# Designing an antibody against acyl carrier protein

The target is a bacterial acyl carrier protein.

Target sequence: MASTESKVRDLVNQHLSLDREPDFDVGLGESDVSSVDAVAFVKKVGEAFGVEIPAEQVAQFQNLRDLVNYLDSQAA

Starting antibody Fv, each chain numbered sequentially: VH: EVQLQESGPSLVKPSQTLSLTCSVTGDSVTSNDWSWIRKFPGNKLEYMGYIDRDGSTFYHPSLKSRISITRDTSKNQYYLQLNSVTTEDTATYYCARGSLDYWGQGTSVTVSS VL: DIVLTQSPATLSVTPGDSVSLSCRASQSVKLFLHWYQQKSHESPRLLIKYAKDLMSGIPSRFSGSGSGTDFTLSINSVETEDFGMYFCQQDETDPVTFGGGTKLEIK

The two are predicted to dock like this:
């Protein structure tokens, strides 16, 4: 489980109680996740990856794919 | 409720192929990653590899030449094949969901002539 | 491969004692460190994900701490059902690796 997407999927399952498999390409609002829960989740993800995600960056994420891409960009 | 159950032989002769089946209920083999782990005598755990939801595999480098993980989506099962076994492959074998949150009961396999 | 070193190898305690089990990684695994319990003749049971996140159904006497290379599993007031093996596991970097385990046994 080393890919960024696989790690984020596991964090979704751990910290968000979704009724169905997450779709990384749809918005979190379409997944019945409140904006408060989404912000708290992204903070948990940043802590796990050792990456500080600025609030203005979090505000720009429209879906989980954007988060995965951001995390990959920080790996260098 | 997610449940996993291993099945296969308990005794395999050296140089033969070890074949195990994991039957999954409560989840789909195409909706998650699915792993094989083994526990040697002396309580050492080794992660053997996984098959992801796309059917792609990752194998522990020390096993890569001998291991194969496959699945059958119509039966909701996935499989371990380990070729050319030796007595050092004697272990309890577990199947587990990729996040390692659900494990099978384990099946004891002895490799002996 | 990332080596996880657990210490001590064995802890002998009386029910009611509080204990700490150590896991040290050979390089940073960030928070991608997880803890399992395995009792005799049972499968491993996931206790804690991401160093500190207690799984549903696990008693609150269990807790985890640490990040990077040094991690601790703590059990406040050990109960008789807590005896068994404890393993740490990392999945920050492939291959996934496990620690050698700590045996928690009755004194």
């Amino acid at each position: 489980m080393a890919s960024t997407e696989s790690k984020v999927r596991d964090l979704v399952n751990q910290h968000l109680s979704l009724d169905r498999e997450p779709d990384f390409d749809v918005g979190l609002g379409e997944s019945d996740v409140s904006s408060v829960d989404a912000v708290a989740f992204v903070k948990k993800v940043g802590e796990a990856f050792g990456v500080e995600i600025p609030a203005e960056q979090v505000a720009q994420f429209q879906n989980l794919r954007d988060l995965v891409n951001y995390l990959d960009s920080q790996a260098a | 409720e997610v449940q996993l159950q291993e099945s296969g032989p308990s005794l395999v002769k050296p140089s033969q192929t070890l074949s195990l089946t994991c039957s999954v209920t409560g989840d789909s083999v195409t909706s998650n990653d699915w792993s094989w782990i083994r526990k040697f005598p002396g309580n050492k755990l080794e992660y053997m590899g996984y098959i992801d939801r796309d059917g792609s595999t990752f194998y522990h480098p020390s096993l890569k030449s001998r291991i194969s993980i496959t699945r059958d989506t119509s039966k909701n099962q996935y499989y371990l094949q380990l070729n050319s076994v030796t007595t050092e492959d004697t272990a309890t074998y577990y199947c587990a969901r990729g996040s390692l949150d659900y494990w099978g009961q384990g099946t004891s396999v002895t490799v002996s002539s | 491969d990332i080596v996880l070193t657990q210490s001590p190898a064995t802890l002998s305690v009386t029910p009611g004692d509080s204990v700490s089990l150590s896991c040290r990684a050979s390089q940073s695994v960030k928070l991608f460190l997880h803890w399992y319990q395995q009792k005799s003749h049972e499968s491993p049971r996931l206790l804690i994900k991401y160093a500190k996140d207690l799984m549903s159904g696990i008693p609150s006497r269990f807790s985890g701490s640490g990040s990077g290379t040094d991690f601790t599993l703590s059990i406040n007031s050990v109960e008789t059902e807590d005896f068994g093996m404890y393993f740490c596991q990392q999945d920050e970097t492939d291959p996934v690796t496990f620690g050698g385990g700590t045996k928690l046994e009755i004194k």

All structures and effects on binding described here are computed predictions, not measurements.

## The light-chain loops and heavy CDR-H3

What does light D53N do in CDR-L2, where Asp53 hydrogen-bonds to target His15 and forms a salt bridge with target Lys44?

Prediction: The modelled interaction gets much weaker, with no reliable pose. Asparagine is similar in shape but neutral, so the charge probably matters.

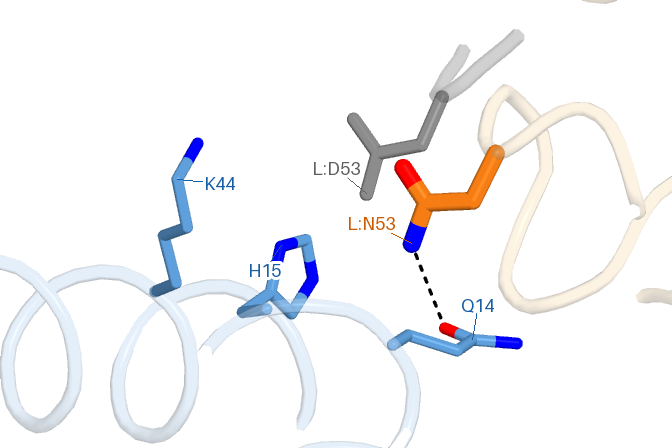
Light D53N near target Gln14, His15 and Lys44, with the old side chain gray, the new one orange and target residues blue. In every panel, a dashed line is a polar contact in that particular model; the text counts only contacts that most of the models share.

Heavy Ser99 in CDR-H3 grazes target Met1 and Asp10. Light Leu31 in CDR-L1 rests against target Glu47 and Ala48, sharing a backbone hydrogen bond with the latter. How does heavy S99D + light L31F fare?

Prediction: The pair is expected to hurt badly, leaving the pose uncertain. Repulsion from target Asp10 or crowding by the new ring could be responsible.

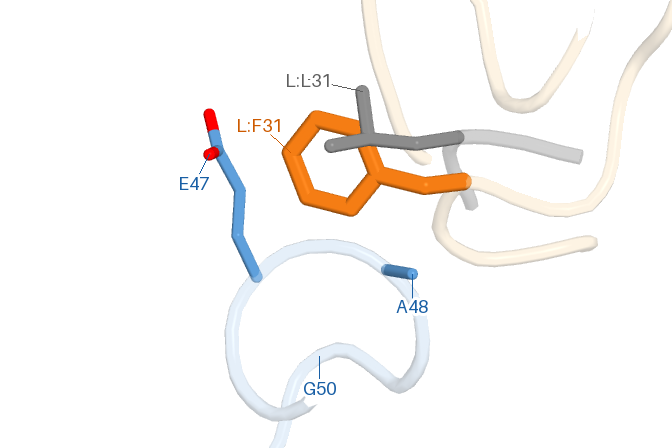
Light L31F beside target Glu47, Ala48 and Gly50.

What about light F32N + D91S? Light Phe32 in CDR-L1 lies against target Lys7, Ala48 and Phe49, while light Asp91 in CDR-L3 skims target Met1, Ala2 and Lys7.

Prediction: The effect is strongly negative, and no dependable complex emerges. Losing the well-packed ring is a plausible cause, though the mutations are not separated.

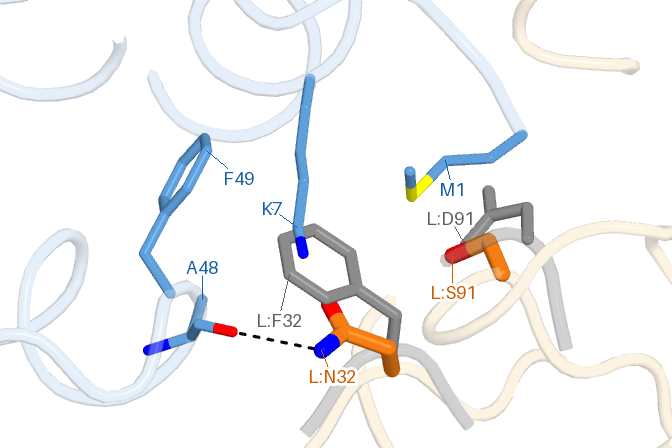
Light F32N + D91S with target Met1, Lys7, Ala48 and Phe49.

Light Asp53 pairs with target His15 and Lys44, and light Asp94 in CDR-L3 touches target Ala2. What follows from light D53T + D94W?

Prediction: This variant is predicted to bind far more weakly, without a settled pose. Threonine also removes the charge at 53, but the bulky tryptophan may contribute.

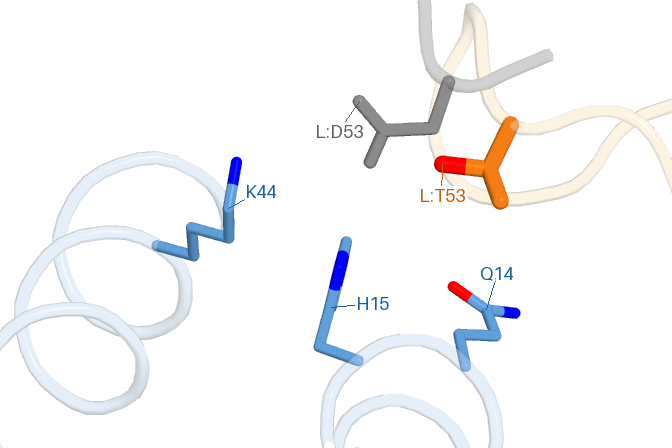
Light D53T near target Gln14, His15 and Lys44.

Light Glu92 in CDR-L3 holds target Lys7 through a salt bridge and a backbone hydrogen bond, next to the lightly touching light Asp91. What does light D91S + E92D do?

Prediction: The modelled interaction gets stronger, making this the best design so far. Light Asp92 keeps both links, light Ser91 remains peripheral, and heavy Tyr50 now meets target Met1. A shorter acid or reduced charge crowding may help the loop settle.

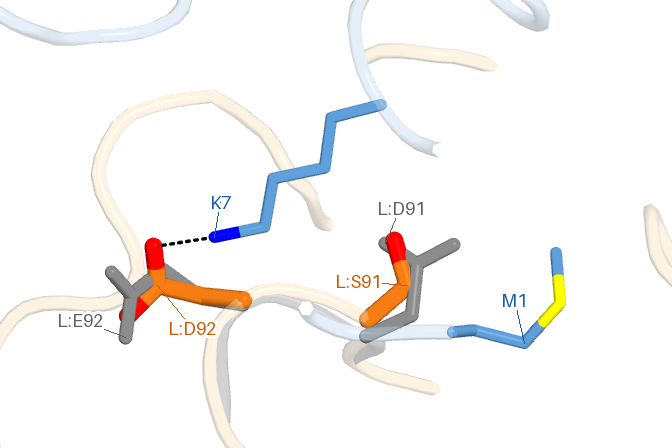
Light D91S + E92D with target Met1 and Lys7.

What if light F32E alone puts an acid where the ring meets target Lys7, Ala48 and Phe49?

Prediction: The mutation is predicted to be very harmful, and the pose becomes unreliable. Despite the nearby lysine, this patch seems to need nonpolar packing.

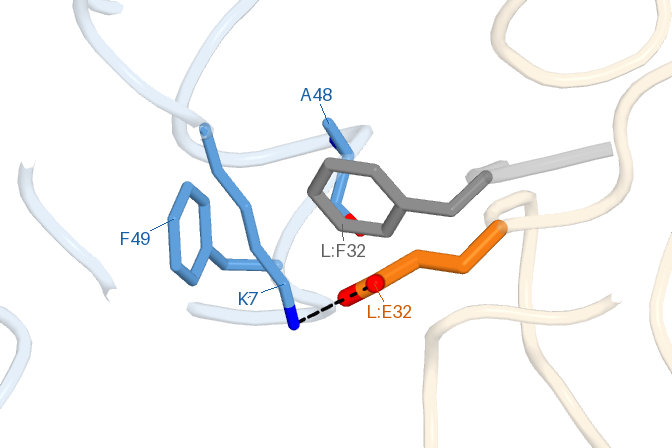
Light F32E among target Lys7, Ala48 and Phe49.

## Around the target's N-terminus and helices

Heavy Tyr50 in CDR-H2 leans on target Met1, and light Met55 in CDR-L2 brushes target Gln14. How does heavy Y50M + light M55Q compare?

Prediction: It is predicted to bind more tightly, and both mutations join the best design so far. Heavy Met50 still packs against target Met1, and light Gln55 only grazes target Gln14. These similar contacts do not explain the gain.

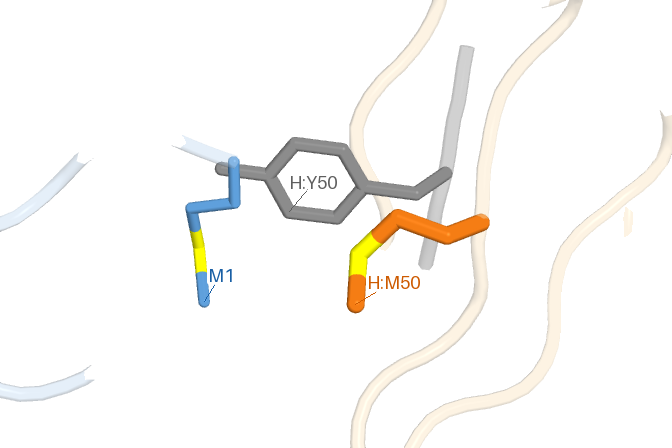
Heavy Y50M beside target Met1.

What happens with light F32I + T93I, replacing the ring against target Lys7, Ala48 and Phe49 and a CDR-L3 threonine that just reaches target Ala2?

Prediction: The effect is sharply negative, with no trustworthy pose. Branched isoleucine may be a poor substitute for a flat ring, although either mutation could be at fault.

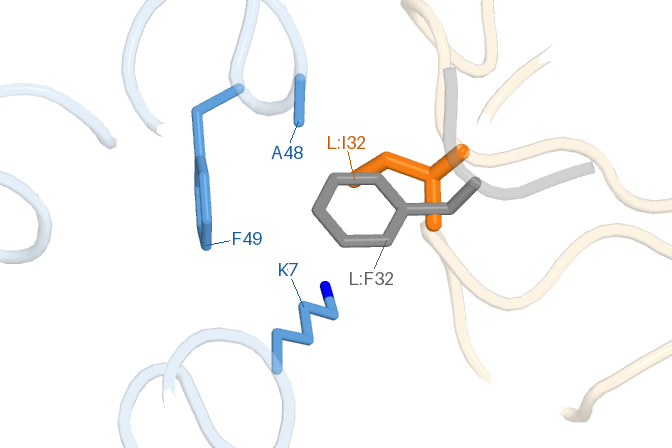
Light F32I with target Lys7, Ala48 and Phe49.

Light Asp94 now touches target Met1 and Ala2 and hydrogen-bonds to their backbone. What does light F32L + D94H do to this site and the ring's patch?

Prediction: The modelled interaction gets far weaker, and its geometry is uncertain. Leucine may underfill the patch, or histidine may disrupt the N-terminal bonds.

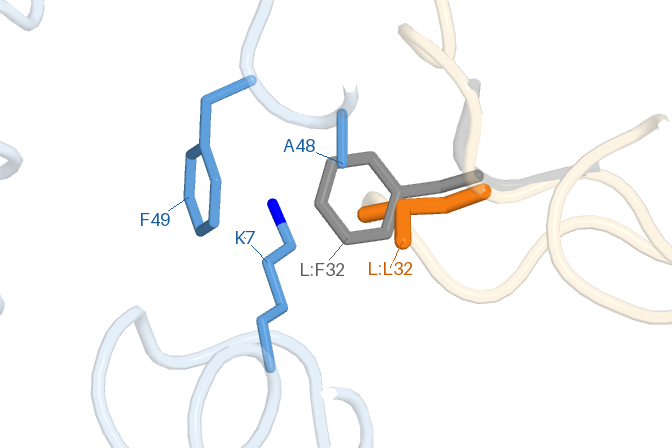
Light F32L overlaid on the earlier design's pose, with target Lys7, Ala48 and Phe49.

Light Tyr50 in CDR-L2 hydrogen-bonds to target Asp10 and covers target Leu11 and Gln14. What is the effect of light Y50E?

Prediction: It is expected to hurt greatly, yielding no credible pose. Glutamate likely sacrifices packing while bringing a like charge toward target Asp10.

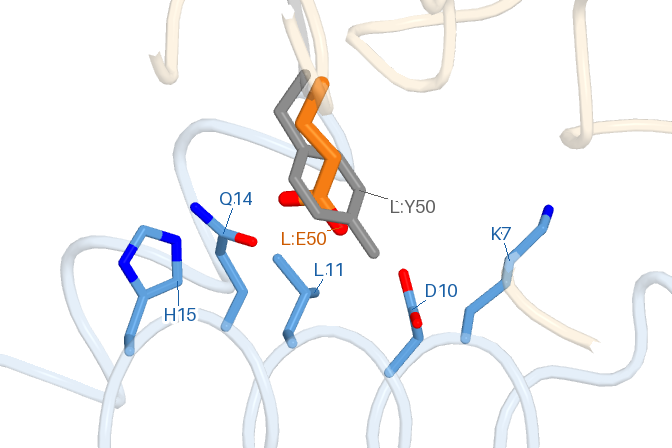
Light Y50E overlaid on the earlier design's pose, with target Lys7, Asp10, Leu11, Gln14 and His15.

And light F32Y, which adds a hydroxyl to the ring against target Lys7, Ala48 and Phe49?

Prediction: This is predicted to be very harmful, with the pose in doubt. Aromaticity is apparently insufficient, perhaps because the site cannot accommodate a polar tip.

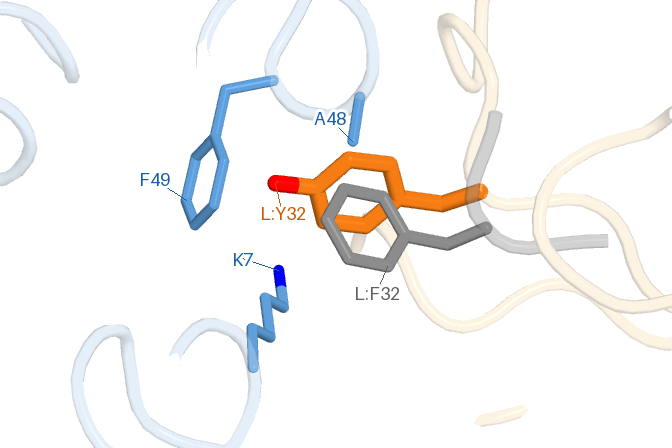
Light F32Y among target Lys7, Ala48 and Phe49.

Heavy Met50 contacts target Met1, and light Leu31 sits on target Glu47 and Ala48. Where does heavy M50I + light L31Y lead?

Prediction: The variant is predicted to bind much more weakly. Light Tyr31 preserves the packing and backbone bond, and light Lys52 gains a salt bridge to target Glu47, but heavy Ile50 scarcely reaches target Met1. That lost packing may matter, as may bulk at light 31, where both aromatic substitutions accompany large predicted losses.

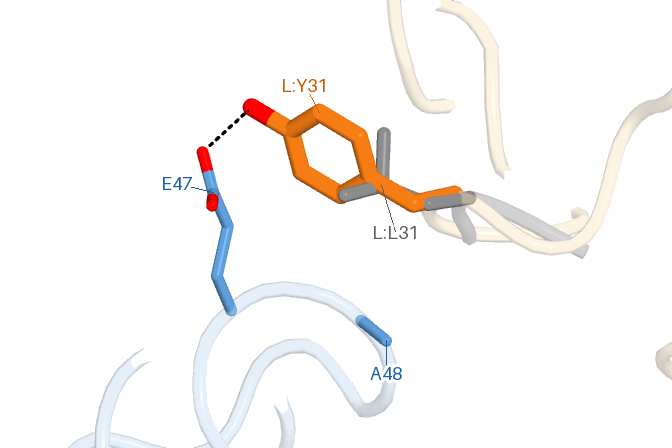
Light L31Y beside target Glu47 and Ala48.

## The surface around target Lys7 and Asp10

Light Phe32 packs against target Lys7, Ala48 and Phe49, while light Asp92 bonds to that same lysine. What does light F32L + D92E do?

Prediction: The effect is heavily negative, and no reliable pose results. Glutamate served at 92 in the starting design, so suspicion falls mainly on the leucine.

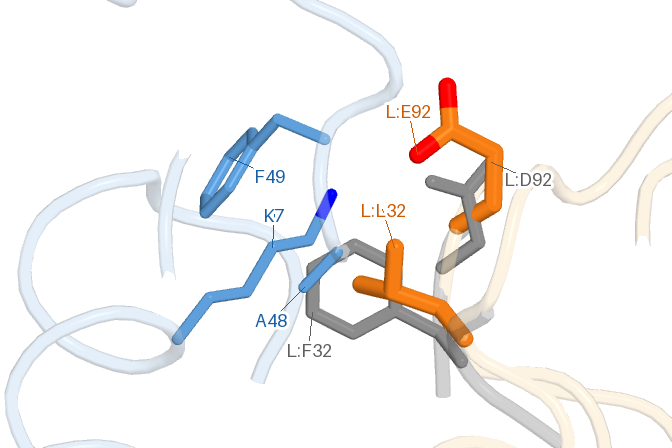
Light F32L + D92E with target Lys7, Ala48 and Phe49.

What about light Y50F, which removes the hydroxyl bonded to target Asp10 from the ring lying on target Leu11 and Gln14?

Prediction: The mutation is predicted to be helpful and enters the best design so far. Light Phe50 packs against target Asp10, Leu11 and Gln14. Light Phe32 gains contact with target Leu11, while light Lys49 loses its packing on target Gln14. Ring packing seems more valuable here than the hydrogen bond.

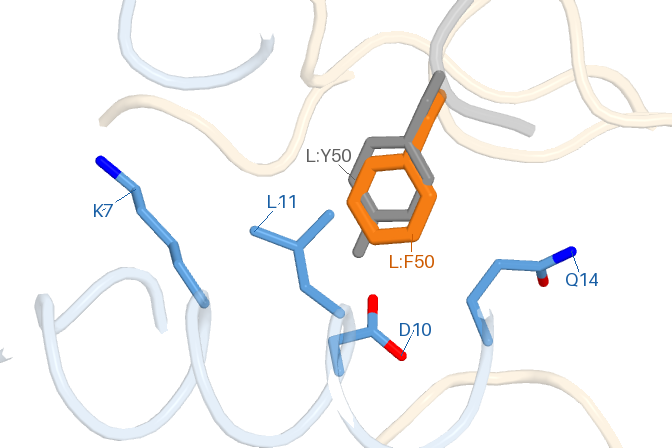
Light Y50F with target Lys7, Asp10, Leu11 and Gln14.

Light Phe32 now spans target Lys7, Leu11, Ala48 and Phe49, and light Lys49, a framework residue, forms a salt bridge with target Asp10. How does light F32I + K49H fare?

Prediction: The modelled interaction gets much weaker, with no convincing pose. The ring is gone, and shorter, mostly neutral histidine probably cannot sustain the salt bridge; either loss could suffice.

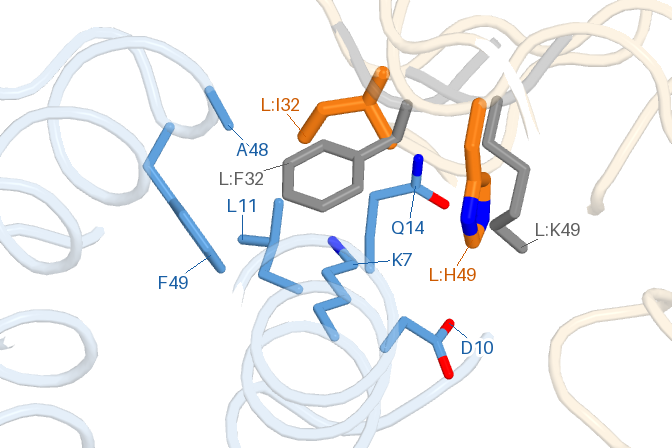
Light F32I + K49H with target Lys7, Asp10, Leu11, Gln14, Ala48 and Phe49.

## What this target wants

The best design overall carries heavy Y50M and light Y50F + M55Q + D91S + E92D. It is predicted to bind far more tightly than the starting antibody, with a confidently modelled interface.

Final sequence: VH: EVQLQESGPSLVKPSQTLSLTCSVTGDSVTSNDWSWIRKFPGNKLEYMGMIDRDGSTFYHPSLKSRISITRDTSKNQYYLQLNSVTTEDTATYYCARGSLDYWGQGTSVTVSS VL: DIVLTQSPATLSVTPGDSVSLSCRASQSVKLFLHWYQQKSHESPRLLIKFAKDLQSGIPSRFSGSGSGTDFTLSINSVETEDFGMYFCQQSDTDPVTFGGGTKLEIK

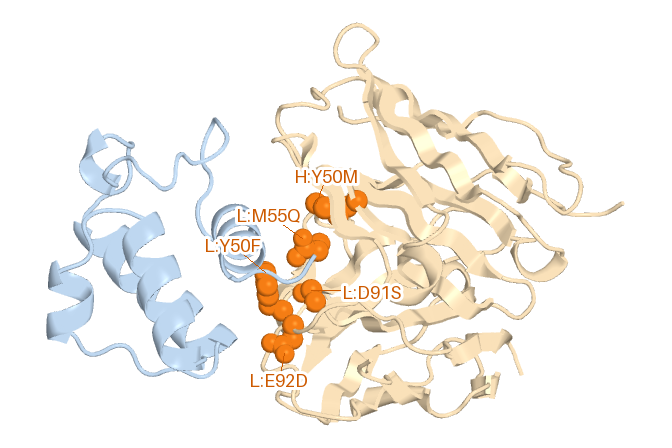
The final complex, with the target pale blue, the antibody pale orange and side chains that differ from the start as orange spheres.

The predictions favor phenylalanines at light 32 and 50, together covering target Leu11 and its surroundings. Beside them, light Leu31 packs on target Glu47 and Ala48, and flexible heavy Met50 meets target Met1.

Around this core, they favor complementary charges: light Asp92 for target Lys7, light Lys49 for target Asp10, and the unmutated heavy Arg53 for target Glu21. Light Asp53 is worth keeping, although in the final model it retains its bond to target His15 without the Lys44 salt bridge. Light Asp94 and Gln55 hydrogen-bond to the backbone of target Ala2 and to target Gln14, respectively.

The predictions argue against replacing light Phe32, even with tyrosine, neutralizing light Asp53, or placing an acid at light 50. Larger rings at light 31 and 94 also look risky, though they appear only alongside other mutations.